The starting design is a 118-residue nanobody that sits against a patch of strands and loops on the HIN-200 domain of gamma-interferon-inducible protein 16 from Pongo abelii. All structures and binding outcomes here come from computation, not measurement.

Target sequence: ATPRRSVLQKGPVIVKVLSTTKPFEYETPEMEKKIMFHATVATQTQFFHVKVLNTSLKEKFNGKKIIIISDYLEYDSLLEVNEESTVSEAGPNQKFEVPNKIINRAKETLKIDILHKQASGNIVYGVFTLHKKTVNQKTTIYKIQDDRGKMDVVGTGQCHNIPCEEGDKLQLYCFRLRKKNQMSTLISEMHSFIQIKKKTN

Starting design: QGQLVESGGGLVQPGGSLRLSCADAGDFLSLYNMAWYRQAPGKERELVARIDILGSTNYADFVKGRFTISRDNAKSTLYLQMNSLKPEDTAMYYCARELPGPRGKPYWGQGTRVTVSA

The two are predicted to dock like this:
């Protein structure tokens, strides 16, 4: 048998599902439409953001289950579960609780002034308040704001022209931070997603 | 986090056998991929054997069938059965609990010394 290469496929890892998005459509560079969803999972000591590119696995990620993920990829400080990956439910002696500290970290959003200090190329997740929306032909610029700053978010593809208005909360998934002239911008990529959380008033 | 405590090391003649044990006081052995590493003086720590949470095992090439990793979840103990020992197997042997993720670092035990000499 061919020896397994050490570089790309990882696992197994046992995790508890903390949350998922609804499945959504995205477009590959080859103009092919595909469906995926995002998940957040955790062990007893850390959490992971996960791209799930095989939507037949959605039920495995439901109900805050404890699951075992095998043959996944790691990059950009996230996990990718794809068609080569295997997901199974944990056995009866493989239960654990995720500390609240880890759950809280997984929900944490960096303040915008801190985001401006992050390295170019980092992947960002978080919930931000929409200050201004500018819609162009193929891109939308969402200016986000908190009590410590403002930043532009550039949405293309599935992130272009999302129905939302000033004051709405934008839950961002898998955006790339880029720096230009000492100003940081969040840029959507192939697997980026925005979920709108309407203000409660 | 529970401590990992290795035992079973010692002095043995070439061709001999030893069984190393690693007690996991935290009783979480079934939740983590586990491994044995070794480090000879002046050398880098290197993987010897790995057993994952699904029971699949992996061995370094130098093992060549001489060592067997196993675990007993009821006793929260990881084992390394070492047979046909050679002088080049002389090293400090460490039990490791693997932590997953891009920045995961192993949690190490304190090690047990194995010396193979005539």
């Amino acid at each position: 048998a061919t020896p397994r290469r050490s570089v790309l496929q990882k696992g197994p890892v046992i995790v508890k599902v903390l949350s998922t998005t609804k499945p959504f459509e995205y477009e590959t560079p080859e103009m092919e439409k595909k469906i995926m969803f995002h998940a957040t999972v955790a062990t007893q000591t850390q959490f992971f953001h996960v791209k799930v590119l095989n939507t037949s696995l959605k039920e495995k990620f439901n109900g805050k289950k404890i699951i075992i993920i095998s043959d996944y990829l790691e990059y950009d400080s996230l996990l990718e579960v794809n068609e080569e990956s295997t997901v199974s439910e944990a056995g009866p002696n493989q239960k654990f609780e995720v500390p609240n500290k880890i759950i809280n970290r997984a929900k944490e959003t960096l303040k915008i002034d801190i985001l401006h200090k992050q390295a170019s190329g980092n992947i960002v997740y978080g919930v931000f308040t929409l200050h201004k929306k500018t819609v162009n032909q193929k891109t939308t610029i969402y200016k986000i704001q908190d009590d410590r700053g403002k930043m532009d978010v550039v949405g293309t593809g599935q992130c272009h022209n999302i129905p939302c208005e000033e004051g709405d909360k934008l839950q961002l998934y898998c955006f790339r931070l880029r720096k230009k002239n000492q100003m940081s911008t969040l840029i959507s990529e192939m697997h980026s997603f925005i979920q709108i959380k309407k203000k409660t008033n | 986090q529970g401590q990992l405590v290795e035992s079973g090391g010692g002095l043995v003649q070439p061709g001999g056998s030893l069984r190393l044990s690693c007690a996991d006081a935290g009783d979480f052995l079934s939740l983590y991929n586990m491994a044995w590493y070794r480090q000879a003086p002046g050398k880098e720590r290197e993987l010897v054997a790995r057993i994952d949470i699904l029971g699949s095992t992996n061995y370094a090439d130098f093992v060549k069938g001489r060592f067997t990793i196993s675990r007993d979840n009821a006793k929260s103990t990881l084992y390394l059965q070492m047979n046909s020992l050679k002088p080049e197997d002389t090293a400090m042997y460490y039990c490791a609990r693997e932590l997953p993720g891009p920045r995961g670092k192993p949690y190490w035990g304190q090690g047990t010394r194995v010396t193979v000499s005539a």

Residues are numbered sequentially along each chain, not by an antibody scheme. In CDR1, Leu31 rests against target Ile14, Gln94 and Phe96, and Asn33 hydrogen-bonds to the backbone of target Pro12. In CDR2, Asp52, Ile53 and Leu54 gather around that proline, with Ile53 also reaching target Val13, Ile14 and Ile68. In CDR3, Pro100 lies against target Val13 and Phe48, the loop's backbone hydrogen-bonds to target Gln46 and Glu74, and Pro102 meets target Ser77. Each variant is compared with the parent sequence, meaning the best design up to that point.

Against the parent sequence, S30R is predicted to make the nanobody a better binder. Ser30 in CDR1 only grazes target Asn93 and Gln94, whereas arginine hydrogen-bonds to the backbone of Asn93 and Lys95. Its length probably brings hydrogen-bond donors to a loop that serine can hardly reach. Arg30 is carried forward.

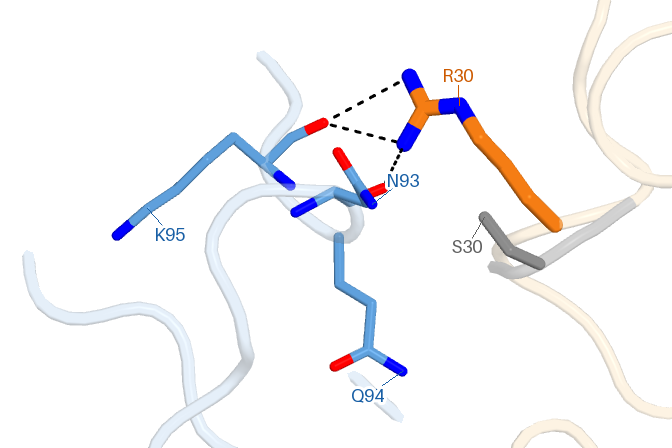
S30R beside target Asn93, Gln94 and Lys95, with the old side chain gray, the new one orange and target residues blue. Dashes in these pictures mark polar contacts in a single prediction; the text counts only contacts that most of the models share.

Once N58D is introduced, the modelled interaction persists essentially unaltered. Neither the amide nor the acid at this CDR2 position keeps a contact with the target. Elsewhere, binder Phe28 and Tyr32 pick up target Thr45, while Pro100 loses its backbone hydrogen bond to target Gln46. The parent sequence stands.

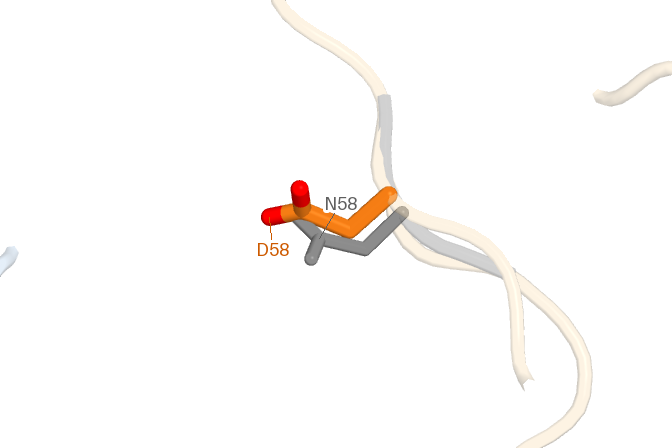
N58D, with no target residue close enough to be drawn.

With L99E, the predicted association seems to improve slightly. Leu99 in CDR3 merely brushes target Gln46, while glutamate forms a hydrogen bond with it. An acceptor plausibly suits this polar loop better than a hydrocarbon does. Glu99 is kept.

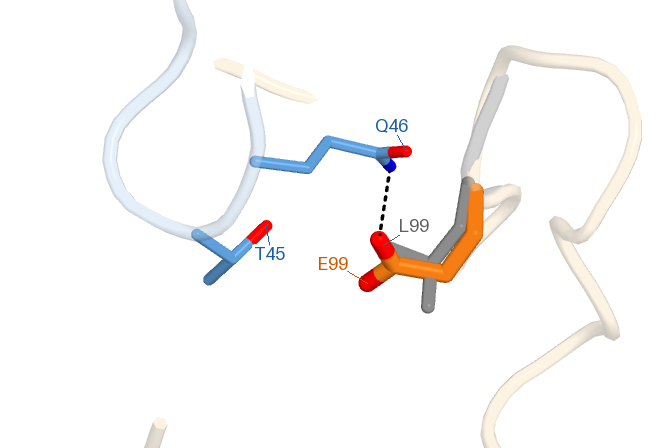
L99E with target Thr45 and Gln46.

Should the binder carry R50L, its affinity is expected to hold steady. Arg50 in CDR2 hydrogen-bonds to the backbone of target Gly11, and leucine makes no lasting contact in its place. New contacts from binder Ile53 to target Val13 and from binder Arg103 to the backbone of target Phe47 may offset the loss. Arg50 stays.

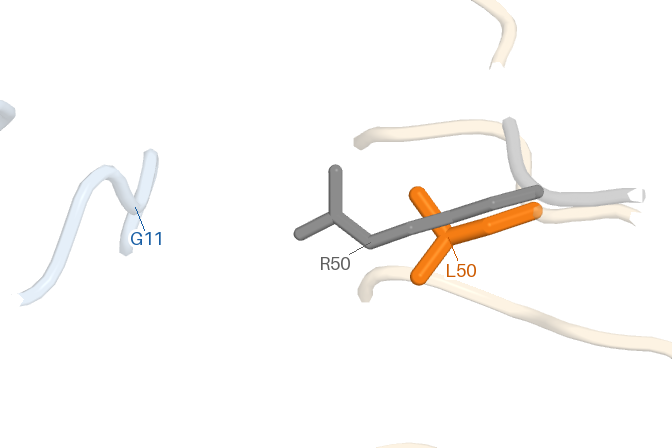
R50L with target Gly11.

For the binder carrying P102L, the computed association is favored over that of the parent sequence. This CDR3 position gives up proline's packing against target Ser77 for only a glancing contact with target Glu74, so the contacts do not explain the gain. Removing the proline ring may let the loop settle differently. Leu102 is adopted.

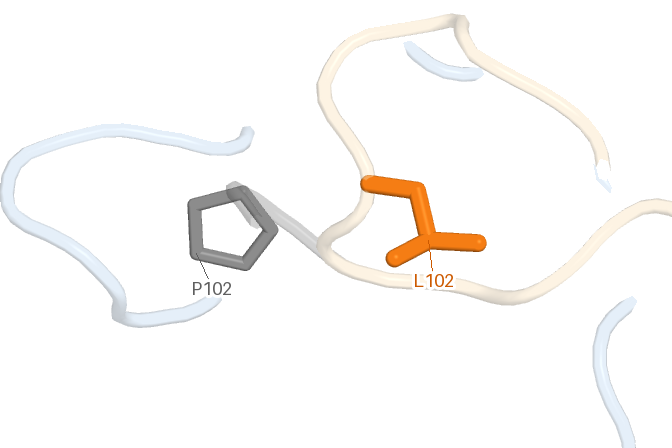
P102L, with the old binder laid onto the new pose and no target residue near enough to draw.

Against the parent sequence, L102K is predicted to leave binding about the same. Where leucine skims target Glu74, lysine bonds to it through the backbone, but also brings a positive charge close to target Lys10. Binder Arg103 gains a hydrogen bond to the backbone of target Phe47, while Arg30 and Arg50 lose theirs to target Asn93 and Gly11. These changes may cancel, and Leu102 remains.

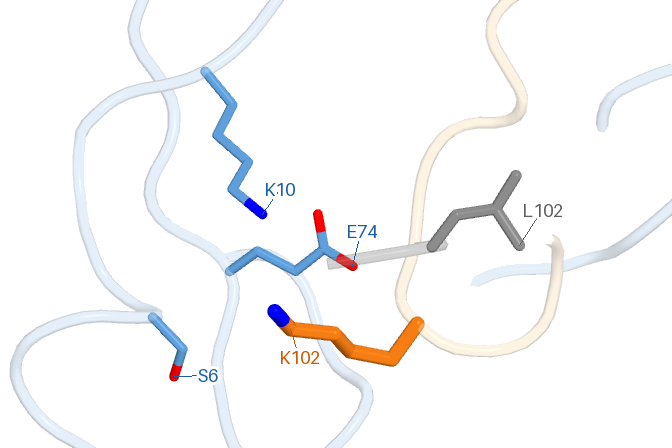
L102K with target Ser6, Lys10 and Glu74.

Once P100L is introduced, the predicted interaction is much as before. Leucine preserves proline's packing against target Val13 and Phe48 and its backbone hydrogen bond to Gln46. It also reaches target Tyr72, though binder Leu31 loses touch with target Gln94. This hydrophobic patch appears to accept a larger side chain without rewarding it, and Pro100 is retained.

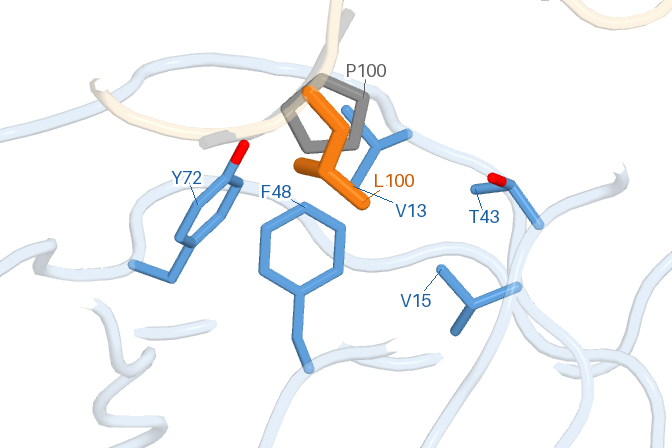
P100L with target Val13, Val15, Thr43, Phe48 and Tyr72.

With N58D, now in a parent sequence containing Glu99 and Leu102, the modelled association seems to improve slightly. Again neither residue holds a steady target contact. Attraction to nearby target Lys10 is a possible reason, but the same substitution was neutral earlier, so any benefit looks small and dependent on context. Asp58 is carried forward.

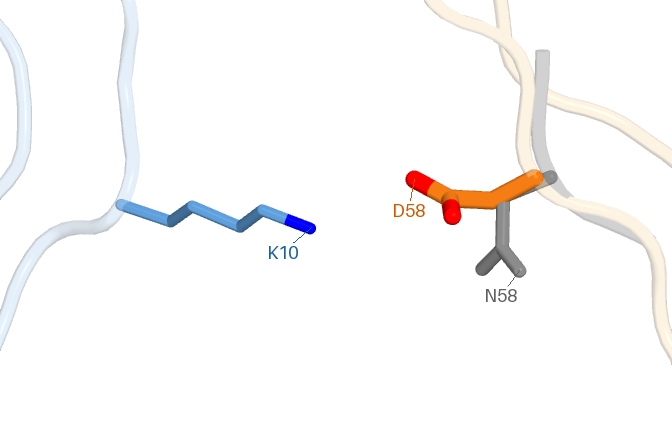
N58D with target Lys10.

Should the binder carry R30S, its predicted affinity will stay about level. The return to serine trades a hydrogen bond with the backbone of target Asn93 for faint contact with Asn93 and Gln94. Binder Phe28 and Leu31 also lose their packing against target Gln44 and Ile14, respectively. The contacts do not explain why this costs so little, and arginine's earlier advantage may not apply in every background. The parent sequence keeps Arg30.

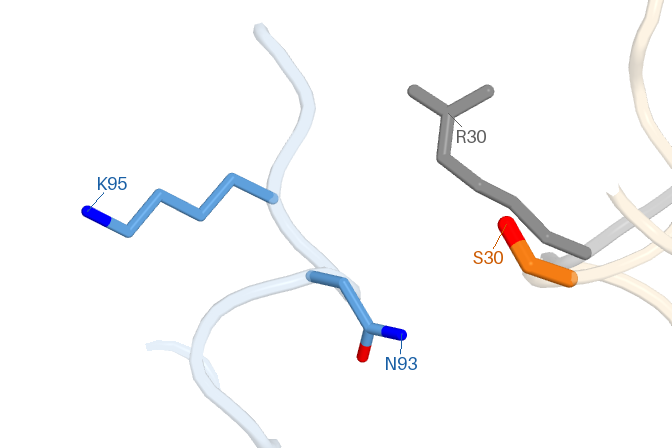
R30S with target Asn93 and Lys95.

For the binder carrying I53Y, the computed association is strongly disfavored relative to the parent sequence. Ile53 nestles among target Pro12, Ile14 and Ile68, whereas the tyrosine variant cannot be placed reliably on the target, so its contacts are unknown. A likely reading is that this nonpolar site fits a compact branched side chain and has no room for a ring tipped with a hydroxyl. Ile53 stays.

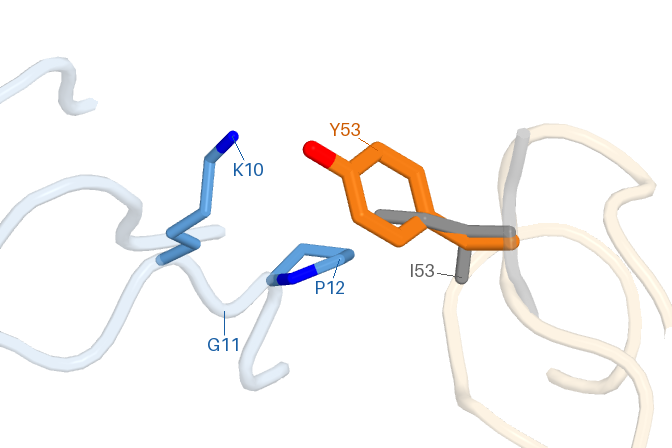
I53Y with target Lys10, Gly11 and Pro12, the old binder laid onto the new pose.

Against the parent sequence, L102H is predicted to give an equivalent binder. In the current model, Leu102 lies against target Val7 and Glu74 and makes a backbone hydrogen bond to Glu74. Histidine keeps only that bond. Binder Gln1, Phe28 and Tyr32 gain contacts with target Thr45, perhaps compensating, while Glu99 loses its hydrogen bond to that threonine and Ile53 parts from target Ile68. The substitution is not kept.

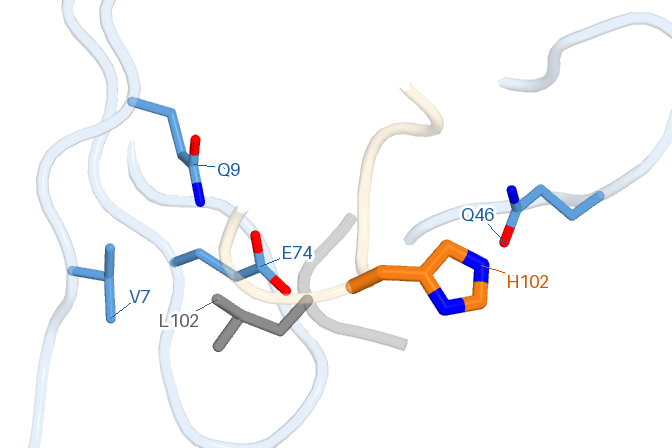
L102H with target Val7, Gln9, Gln46 and Glu74.

Once R50T is introduced, the modelled interaction weakens. Threonine loses the hydrogen bond to the backbone of target Gly11 and offers no stable replacement. Leucine lost the same bond without penalty in an earlier background, so that bond is unlikely to be the whole reason. The difference may lie in the contacts gained elsewhere with leucine, or in a poorer local fit for a short, beta-branched residue. Arg50 is retained.

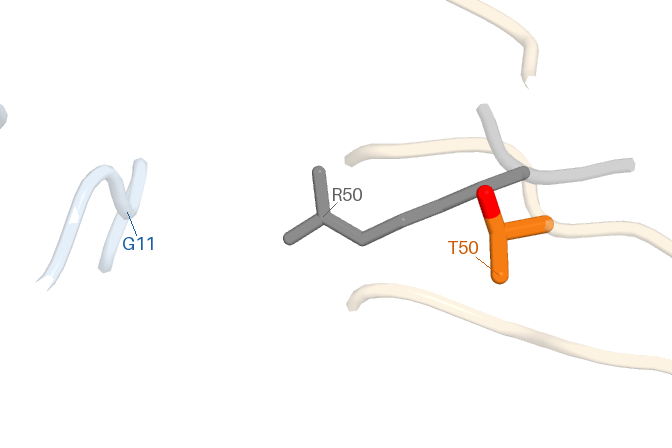
R50T with target Gly11.

With R30Y, the predicted association seems to hold. In place of arginine's hydrogen bond to the backbone of target Asn93, tyrosine leans on Gln94 and bonds to the backbone of Lys95. Binder Tyr32 also gains a hydrogen bond to target Gln44. The loop facing position 30 apparently accommodates different partners, and Arg30 remains.

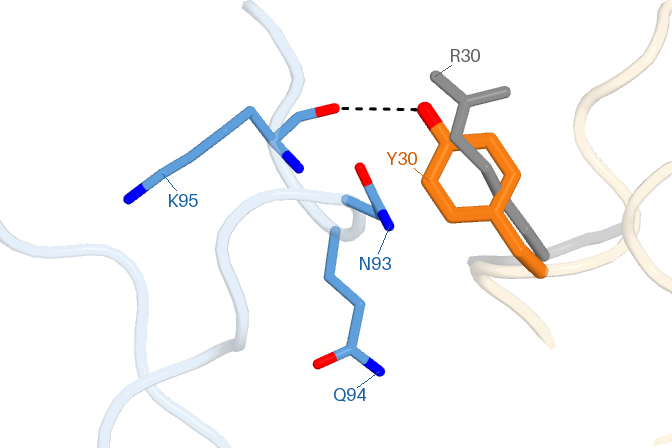
R30Y with target Asn93, Gln94 and Lys95.

Should the binder carry L29F, its affinity is expected to rise. Neither side chain at this CDR1 position stays in touch with the target, so direct contacts offer no explanation. The larger ring may brace the loop that presents binder Arg30 and Leu31. Phe29 is adopted.

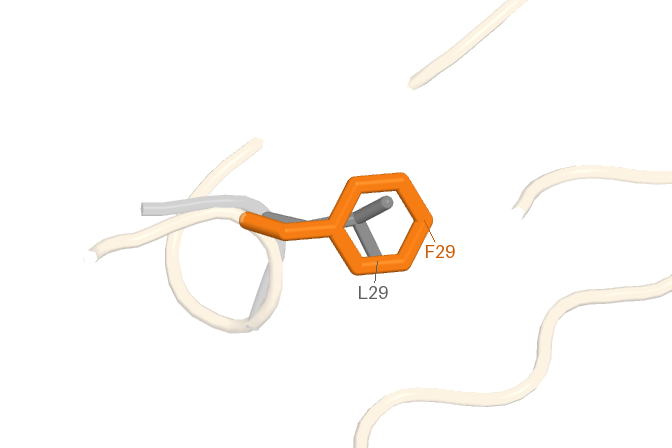
L29F, with no target residue within drawing range.

The best design overall combines L29F, S30R, N58D, L99E and P102L. It is predicted to bind far better than the starting design, with moderate confidence in the modelled interface.

Final design: QGQLVESGGGLVQPGGSLRLSCADAGDFFRLYNMAWYRQAPGKERELVARIDILGSTDYADFVKGRFTISRDNAKSTLYLQMNSLKPEDTAMYYCAREEPGLRGKPYWGQGTRVTVSA

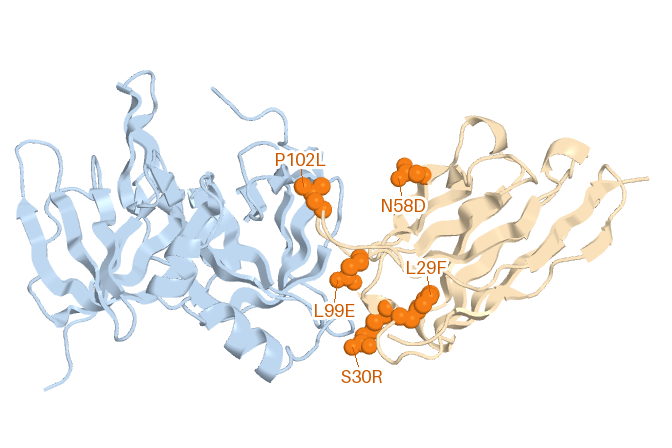
The whole final complex, with the target pale blue, the binder pale orange and side chains that differ from the start as orange spheres.

The predictions favor a binder that covers the target's nonpolar stretch from Pro12 to Ile14 with aliphatic side chains. Binder Ile53 sits among target Pro12, Ile14 and Ile68, flanked by Asp52 and Leu54 on the same proline, while binder Leu31 covers target Ile14, Gln94 and Phe96. Position 100 takes proline or leucine against target Val13 and Phe48. At position 102, leucine beside target Val7 and Glu74 is preferred to proline, and lysine and histidine do about as well as leucine.

Around that center, the models favor polar side chains that reach the target's loops. Binder Asn33 and Arg50 bond to the backbone of target Pro12 and Gly11. Binder Arg30 does the same at target Asn93 and Lys95, although serine and tyrosine match it in a later background. Acidic residues bring slight gains at positions 99 and 58: in the final model, Glu99 bonds to target Thr45 and Gln46, and Asp58 forms a salt bridge with target Lys10. Phenylalanine is favored at position 29 even without a steady target contact. The predictions argue against threonine at position 50 and, most strongly, against the bulk of tyrosine at position 53.